Substitutions in a nanobody modelled against a putative pterin-4-alpha-carbinolamine dehydratase

The target was a putative pterin-4-alpha-carbinolamine dehydratase from Verrucomicrobiota, or possibly one domain of it, with this sequence: MACLAPITNGMIDSMTNTDAVSPSELAGFLETCSGWSQKESEICRTFQFQTFLKAIDFVQAVARVAEEAGHHPDISVHYNKVTLSLMTHSKGCLTTADFEVARRLNELVS

The starting binder was a nanobody of 114 residues: QVQLVETGGGLVQPGGSLRLSCTASGFTGDIYKETWYRQAPGKQRELVAVIRILLDTPNYTDSVRGRFTISRDNTKNMVYLQMNSLKPEDTAVYYCNVNNTKSWGQGTQVTVSS

Co-folded model of the target and the binder:
């Protein structure tokens, strides 16, 4: 669960990446946000639907949430199951943006 | 901006039926959850029925299960509550909601009395 800030040589002061979530913040998220689990530097959830078409409808809803948030999960579809994986790729770690999107994605089935 | 309009309430005898309708307007984004609530005089608003569109499984509070049916018409963006075998304890103002929005309509009065 490492999170590294980009270091810009010679152009600006060195910056600590304060956007990274702490281990306690991650533990709290996993306890409170239903169905998500940690996998290395990512959070993941698999959603299951009654039909393939409902799974695809869910993917379209996920896409609209992601576009509105400007923050996109990896999406994997296996028949009637959709696995979503979130991390902040530009930072190489989990940030609160990942948690906020995950909560919104849970609302789609809550 | 979200506006919810409930219709279809009225006075009915015990054992009768009513069909409530809900129209939502001014809403942006997808509707994924539709609910009916009711509030009797002097009581807190309580959940009656919910349909989670992506899960395609409606759910009901115990006191109405088997008597009430929530449904929707996707082509008209309308939500319905079919209420059968009405009892005096079903007397309340009924409200719909979409996506747990903070906006509420005026509701529609259902009165079950002989």
């Amino acid at each position: 669960m490492a999170c590294l800030a980009p270091i810009t040589n010679g152009m600006i002061d060195s910056m600590t990446n304060t956007d990274a979530v702490s281990p306690s913040e991650l533990a709290g998220f996993l306890e409170t946000c239903s169905g998500w689990s940690q996998k290395e530097s990512e959070i993941c959830r698999t959603f299951q639907f009654q039909t393939f078409l409902k799974a695809i409808d869910f993917v379209q809803a996920v896409a609209r949430v992601a576009e509105e948030a400007g923050h996109h999960p990896d999406i994997s579809v296996h028949y009637n199951k959709v696995t979503l994986s979130l991390m902040t790729h530009s930072k190489g770690c989990l940030t609160t943006a990942d948690f906020e999107v995950a909560r919104r994605l849970n609302e789609l089935v809550s | 901006q979200v506006q919810l309009v409930e219709t279809g309430g009225g006075l009915v005898q015990p054992g009768g039926s009513l069909r409530l309708s809900c129209t939502a307007s001014g809403f942006t984004g997808d509707i994924y959850k539709e609910t009916w609530y009711r509030q009797a005089p002097g009581k807190q608003r309580e959940l009656v029925a919910v349909i989670r569109i992506l899960l395609d499984t409606p759910n009901y509070t115990d006191s109405v299960r088997g008597r009430f049916t929530i449904s929707r018409d996707n082509t008209k963006n309308m939500v319905y509550l079919q209420m059968n075998s009405l009892k005096p304890e079903d007397t309340a103002v009924y409200y719909c909601n979409v996506n747990n929005t903070k906006s509420w309509g005026q509701g529609t009065q259902v009165t079950v009395s002989s």

The site combined helical residues of the target (K54, D57, F58, A61, R64 and E107 to V109) with Q48 in a strand and F49, Q50 and the terminal S110 in loops. Residues are numbered sequentially along each chain, without an antibody numbering scheme. Every structure and outcome described here was computed, and none was measured.

The nanobody initially met the target through two loops. In CDR1, D30 formed a salt bridge with target R64, while Y32 lay against target E107 and L108 and hydrogen-bonded to the glutamate. In CDR2, R52 hydrogen-bonded to the backbone of target S110, and the backbone of I53 bonded to target K54. Binder L54 touched target D57, F58 and L108, binder L55 rested on target F49 and V109, and binder D56 lay against target K54. Substitutions always refer to the nanobody, and each mutant was compared with the parent sequence, meaning the best design up to that point.

The mutant K33R+P58T was a far better predicted binder than the starting design. In CDR1, K33 had only grazed target S110, whereas arginine packed against it and hydrogen-bonded to its backbone, plausibly because the guanidinium group offers longer reach and more donors. Position 58 of CDR2 made no lasting contact as either proline or threonine. Binder L55 and D56 gained backbone hydrogen bonds to target Q50, while Y32 lost its bond to target E107. The gain could have come from the arginine, from a change in loop shape on removing proline, or from both. Both substitutions entered the parent sequence.

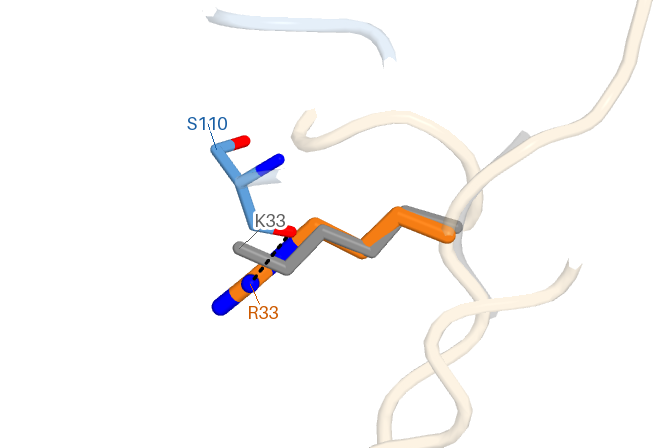
K33R beside target S110, with the old side chain in gray, the new one in orange and the target in blue. Here and below, any dashes link polar atoms that lie close in one sampled model; only those that persist from model to model count as bonds in the text.

D56G was expected to hurt greatly. The CDR2 aspartate had packed against target K54, paired with its positive charge, and made a backbone hydrogen bond to target Q50. Glycine kept only a faint contact with Q50. The loss of even the backbone bond suggested that removing the side chain had also loosened the loop. The parent sequence was retained.

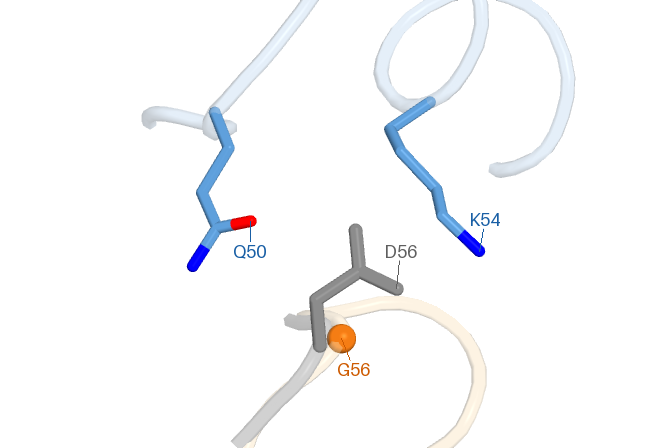
D56G with target Q50 and K54.

Y32V+I53E was far inferior by the score, and the model could not place it reliably on the target. Valine is much shorter than the tyrosine that had covered target E107 and L108, and glutamate put a charge at a position whose backbone had bonded to target K54. Either could have been responsible, and neither was kept.

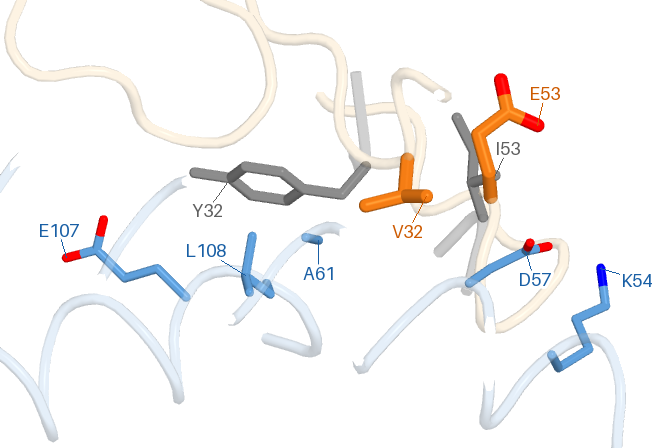
Y32V+I53E with target K54, D57, A61, E107 and L108.

D56P gave a much poorer predicted binder, again without a dependable pose. Proline has no amide hydrogen and restricts backbone angles, which may have been incompatible with the way this part of CDR2 met target Q50. It also removed the aspartate's contacts with target K54. The parent sequence kept D56.

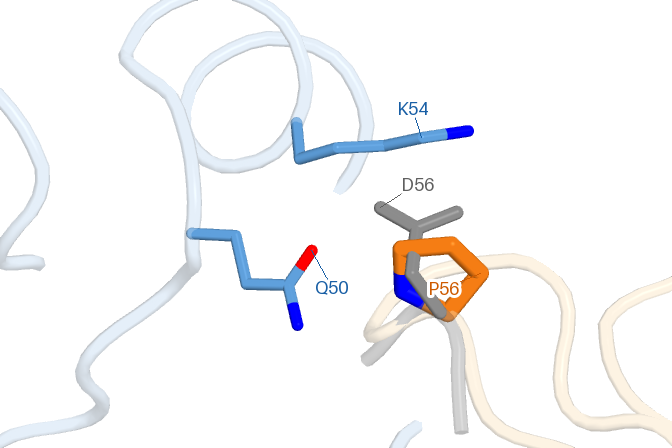
D56P with target Q50 and K54.

Y32K was expected to hurt considerably and left the binding geometry uncertain. Although lysine could in principle pair with target E107, it lacks the broad ring that had lain across both E107 and L108. This single substitution suggested that the ring's packing was worth more than a potential charge pair, and tyrosine stayed.

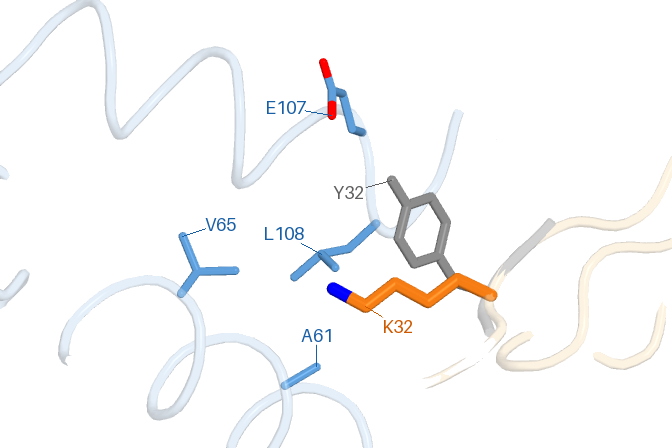
Y32K laid onto the parent's pose, with target A61, V65, E107 and L108.

R52T was plainly inferior by the score. Threonine touched target V109 and S110 but did not reproduce the arginine's hydrogen bond to the S110 backbone. Binder N100 gained a hydrogen bond to target E107, yet the interface lost the salt bridge from binder D30 to target R64, the packing of binder L54 on target L108, and the backbone bond from binder L55 to target Q50. Such scattered losses suggested that R52 helped to position the whole nanobody. The substitution was dropped.

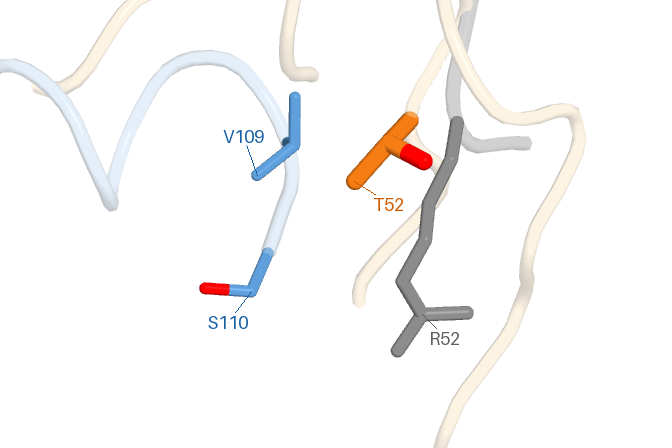
R52T with target V109 and S110.

With R52Y, the nanobody became a far poorer predicted binder, and no convincing complex emerged. Tyrosine is large and can donate a hydrogen bond, but its rigid, neutral ring was presumably a poor replacement for a flexible cation reaching to the backbone of target S110. Arginine remained in the parent sequence.

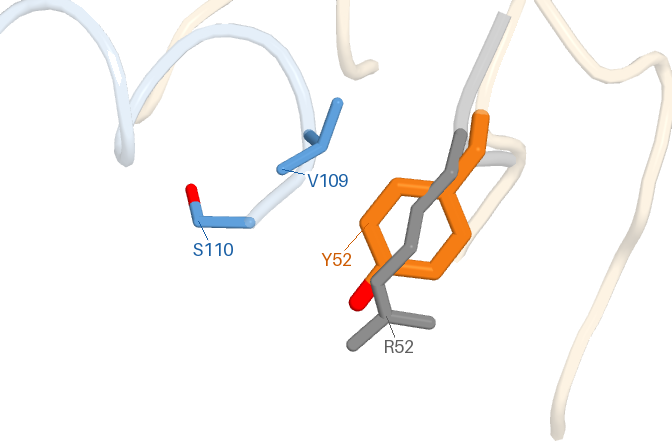
R52Y laid onto the parent's pose, with target V109 and S110.

R33I+D56E was expected to hurt severely, and its placement was unresolved. The isoleucine side chain cannot donate the hydrogen bond that R33 had made to target S110. Glutamate preserved the negative charge that had faced target K54, but on a longer side chain. The separate effects could not be distinguished, and the pair was discarded.

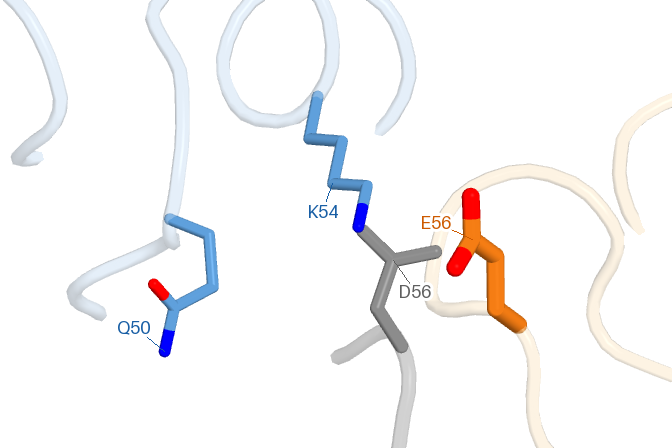
The D56E substitution with target Q50 and K54.

Y32D+R52Y scored as far inferior and also lacked a trustworthy pose. Aspartate replaced the ring that had covered target E107 and L108 with a small acid, which might be repelled by E107. Since R52Y had already been very damaging alone, the result said little about Y32D itself. The parent sequence stood.

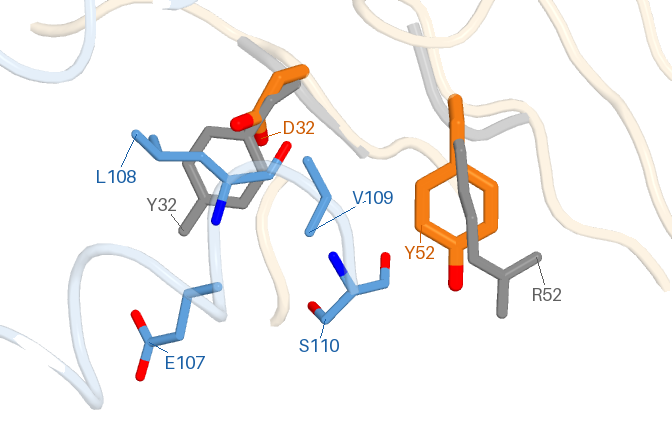
Y32D+R52Y laid onto the parent's pose, with target E107, L108, V109 and S110.

R52S produced a much poorer predicted binder. Serine scarcely reached target S110, and binder R33 stopped packing on that residue too. Binder L55 lost its backbone bond to target Q50, while binder D30 lost its salt bridge to target R64 and sat near the like charge of target D57. As with threonine, shortening residue 52 appeared to disturb both loops, and the change was not kept.

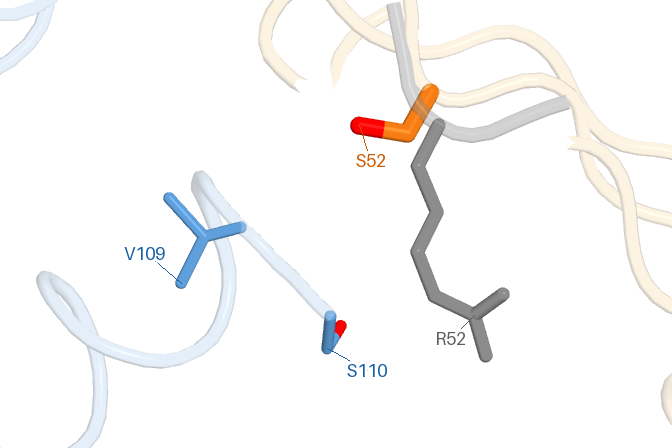
R52S with target V109 and S110.

L54F was expected to help, by a clear margin. The CDR2 leucine had touched target D57, F58 and L108, and phenylalanine retained all three while also reaching F49 and A61. Binder D30 came to rest on target A61 as well. The larger ring probably filled this mostly nonpolar patch more completely. L54F joined K33R and P58T in the parent sequence.

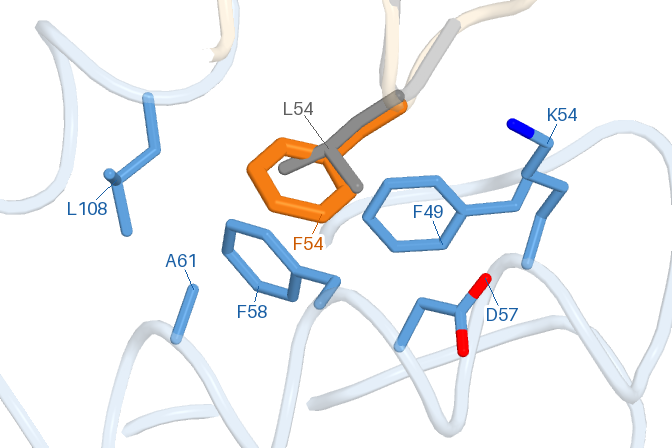
L54F with target F49, K54, D57, F58, A61 and L108.

R33K+D56N was far inferior by the score to this new parent. Lysine made only marginal contact with target S110, where arginine had packed and hydrogen-bonded. Asparagine still lay against target Q50 and K54 and hydrogen-bonded to Q50, but could not form the salt bridge. Binder F54 and L55 both lost contact with target F49, and L55 lost its backbone bond to Q50. The result was consistent with a role for R33, although it did not isolate one. Neither substitution was carried forward.

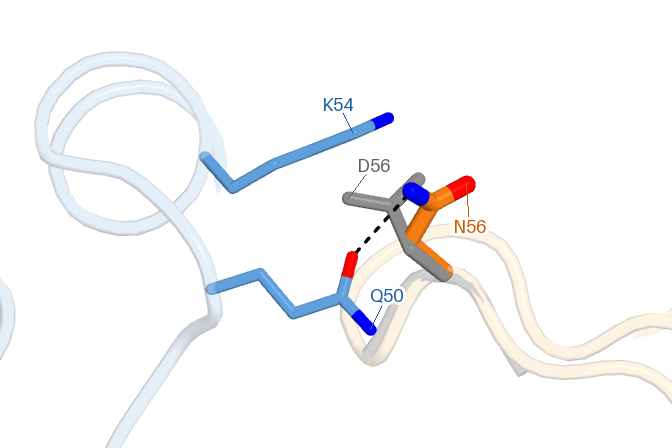
The D56N substitution with target Q50 and K54.

F54V+D56Q was a far poorer predicted binder, for which the model found no reliable arrangement. Valine offered much less surface to the patch around target F49, F58 and L108, and glutamine removed the charge that had paired with target K54. The pair alone could not show which mattered more, and it was set aside.

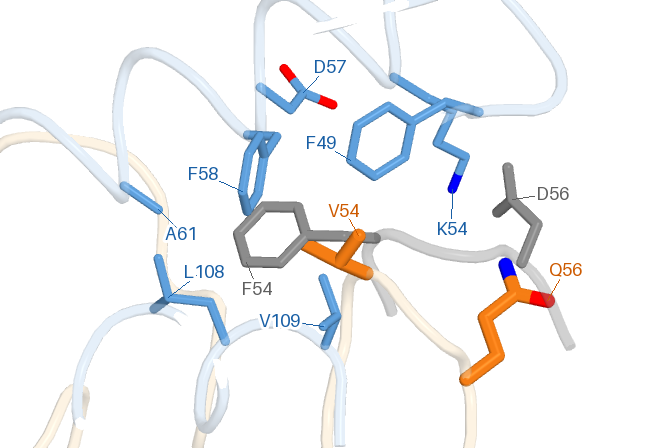
F54V+D56Q with target F49, K54, D57, F58, A61, L108 and V109.

Y32Q+D56N was expected to hurt markedly, and its pose was likewise uncertain. Amides replaced both the ring lying on target E107 and L108 and the acid facing target K54. Lost packing, lost charge or both could have accounted for the outcome. The parent sequence was unchanged.

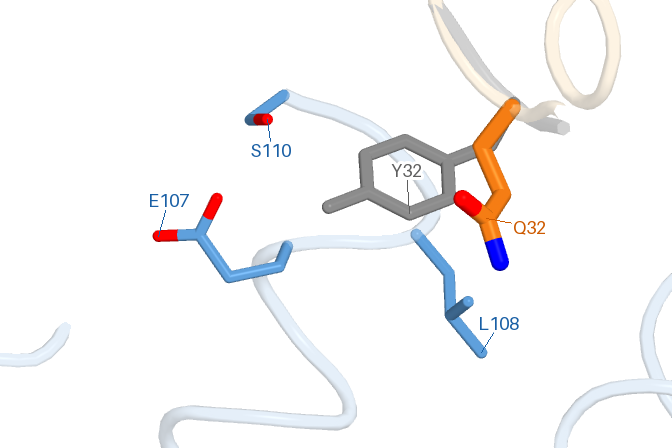
The Y32Q substitution laid onto the parent's pose, with target E107, L108 and S110.

F54V alone was far inferior by the score and could not be positioned with confidence. It therefore sufficed to explain the earlier result with D56Q. At this position phenylalanine was preferred to leucine, and valine fared very poorly, which suggested that the patch needed size and reach as well as nonpolar character. Phenylalanine was retained.

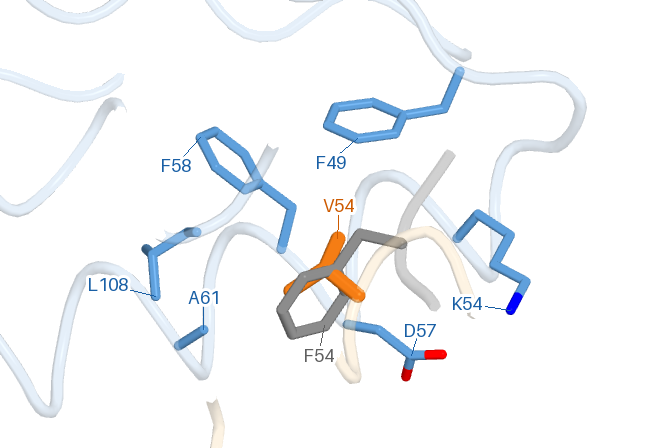
F54V with target F49, K54, D57, F58, A61 and L108.

L55Y+D56L was about equal to the parent sequence by the score. Like the leucine it replaced, Y55 packed on target F49 and V109 and made a backbone bond to target Q50. L56 preserved the aspartate's backbone bond to Q50 and its packing on target Q50 and K54. The salt bridge disappeared, as did the backbone bond from binder I53 to target K54. A negative charge at 56 was thus dispensable in this combination, either because packing sufficed or because tyrosine compensated. The parent sequence was not replaced.

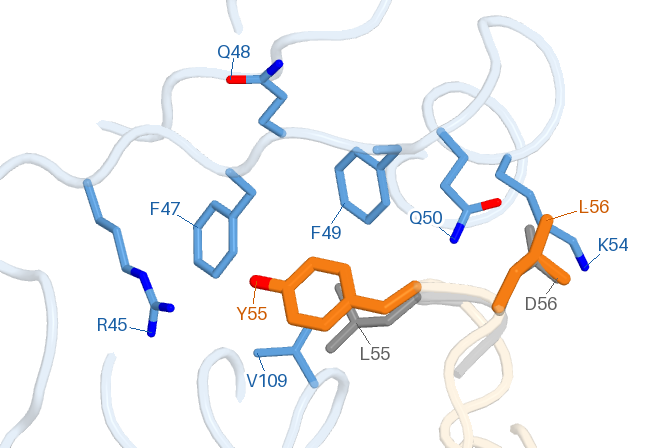
L55Y+D56L with target R45, F47, Q48, F49, Q50, K54 and V109.

The best design overall was K33R+L54F+P58T, a far better predicted binder than the start, with a confidently modelled interface.

Its sequence was: QVQLVETGGGLVQPGGSLRLSCTASGFTGDIYRETWYRQAPGKQRELVAVIRIFLDTTNYTDSVRGRFTISRDNTKNMVYLQMNSLKPEDTAVYYCNVNNTKSWGQGTQVTVSS

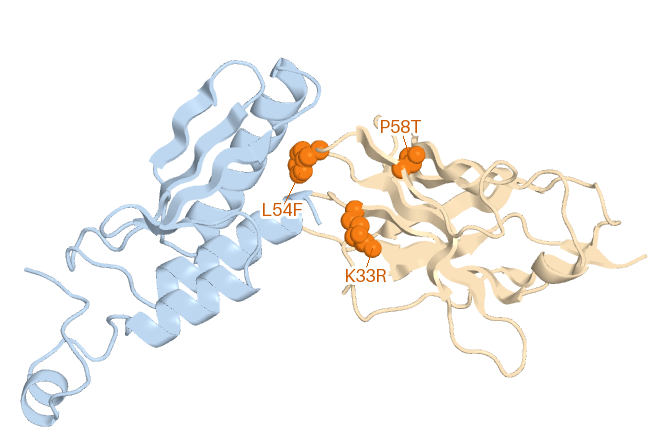
The whole final complex, with the target in pale blue, the nanobody in pale orange and the side chains that differ from the start as orange spheres.

The predictions favored a nonpolar core formed by CDR2, with a large side chain at binder position 54, best phenylalanine among those tried, covering target F49, F58, A61 and L108. Beside it, leucine at 55 packed on target F49 and V109. Position 56 did best with a side chain that lay against target K54 while the backbone bonded to target Q50. Aspartate served here and added a salt bridge, although the pair Y55 and L56 scored about as well.

Around this core, the models favored tyrosine at binder position 32 over target E107 and L108, and arginines at 33 and 52 hydrogen-bonding to the backbone of target S110. The evidence for R52 was direct, whereas R33 and the non-contacting T58 were only changed alongside other residues. Binder D30 paired with target R64 in the best design but was never varied. The substitutions most clearly disfavored by the predictions were valine at 54, glycine or proline at 56, lysine at 32, and serine, threonine or tyrosine at 52.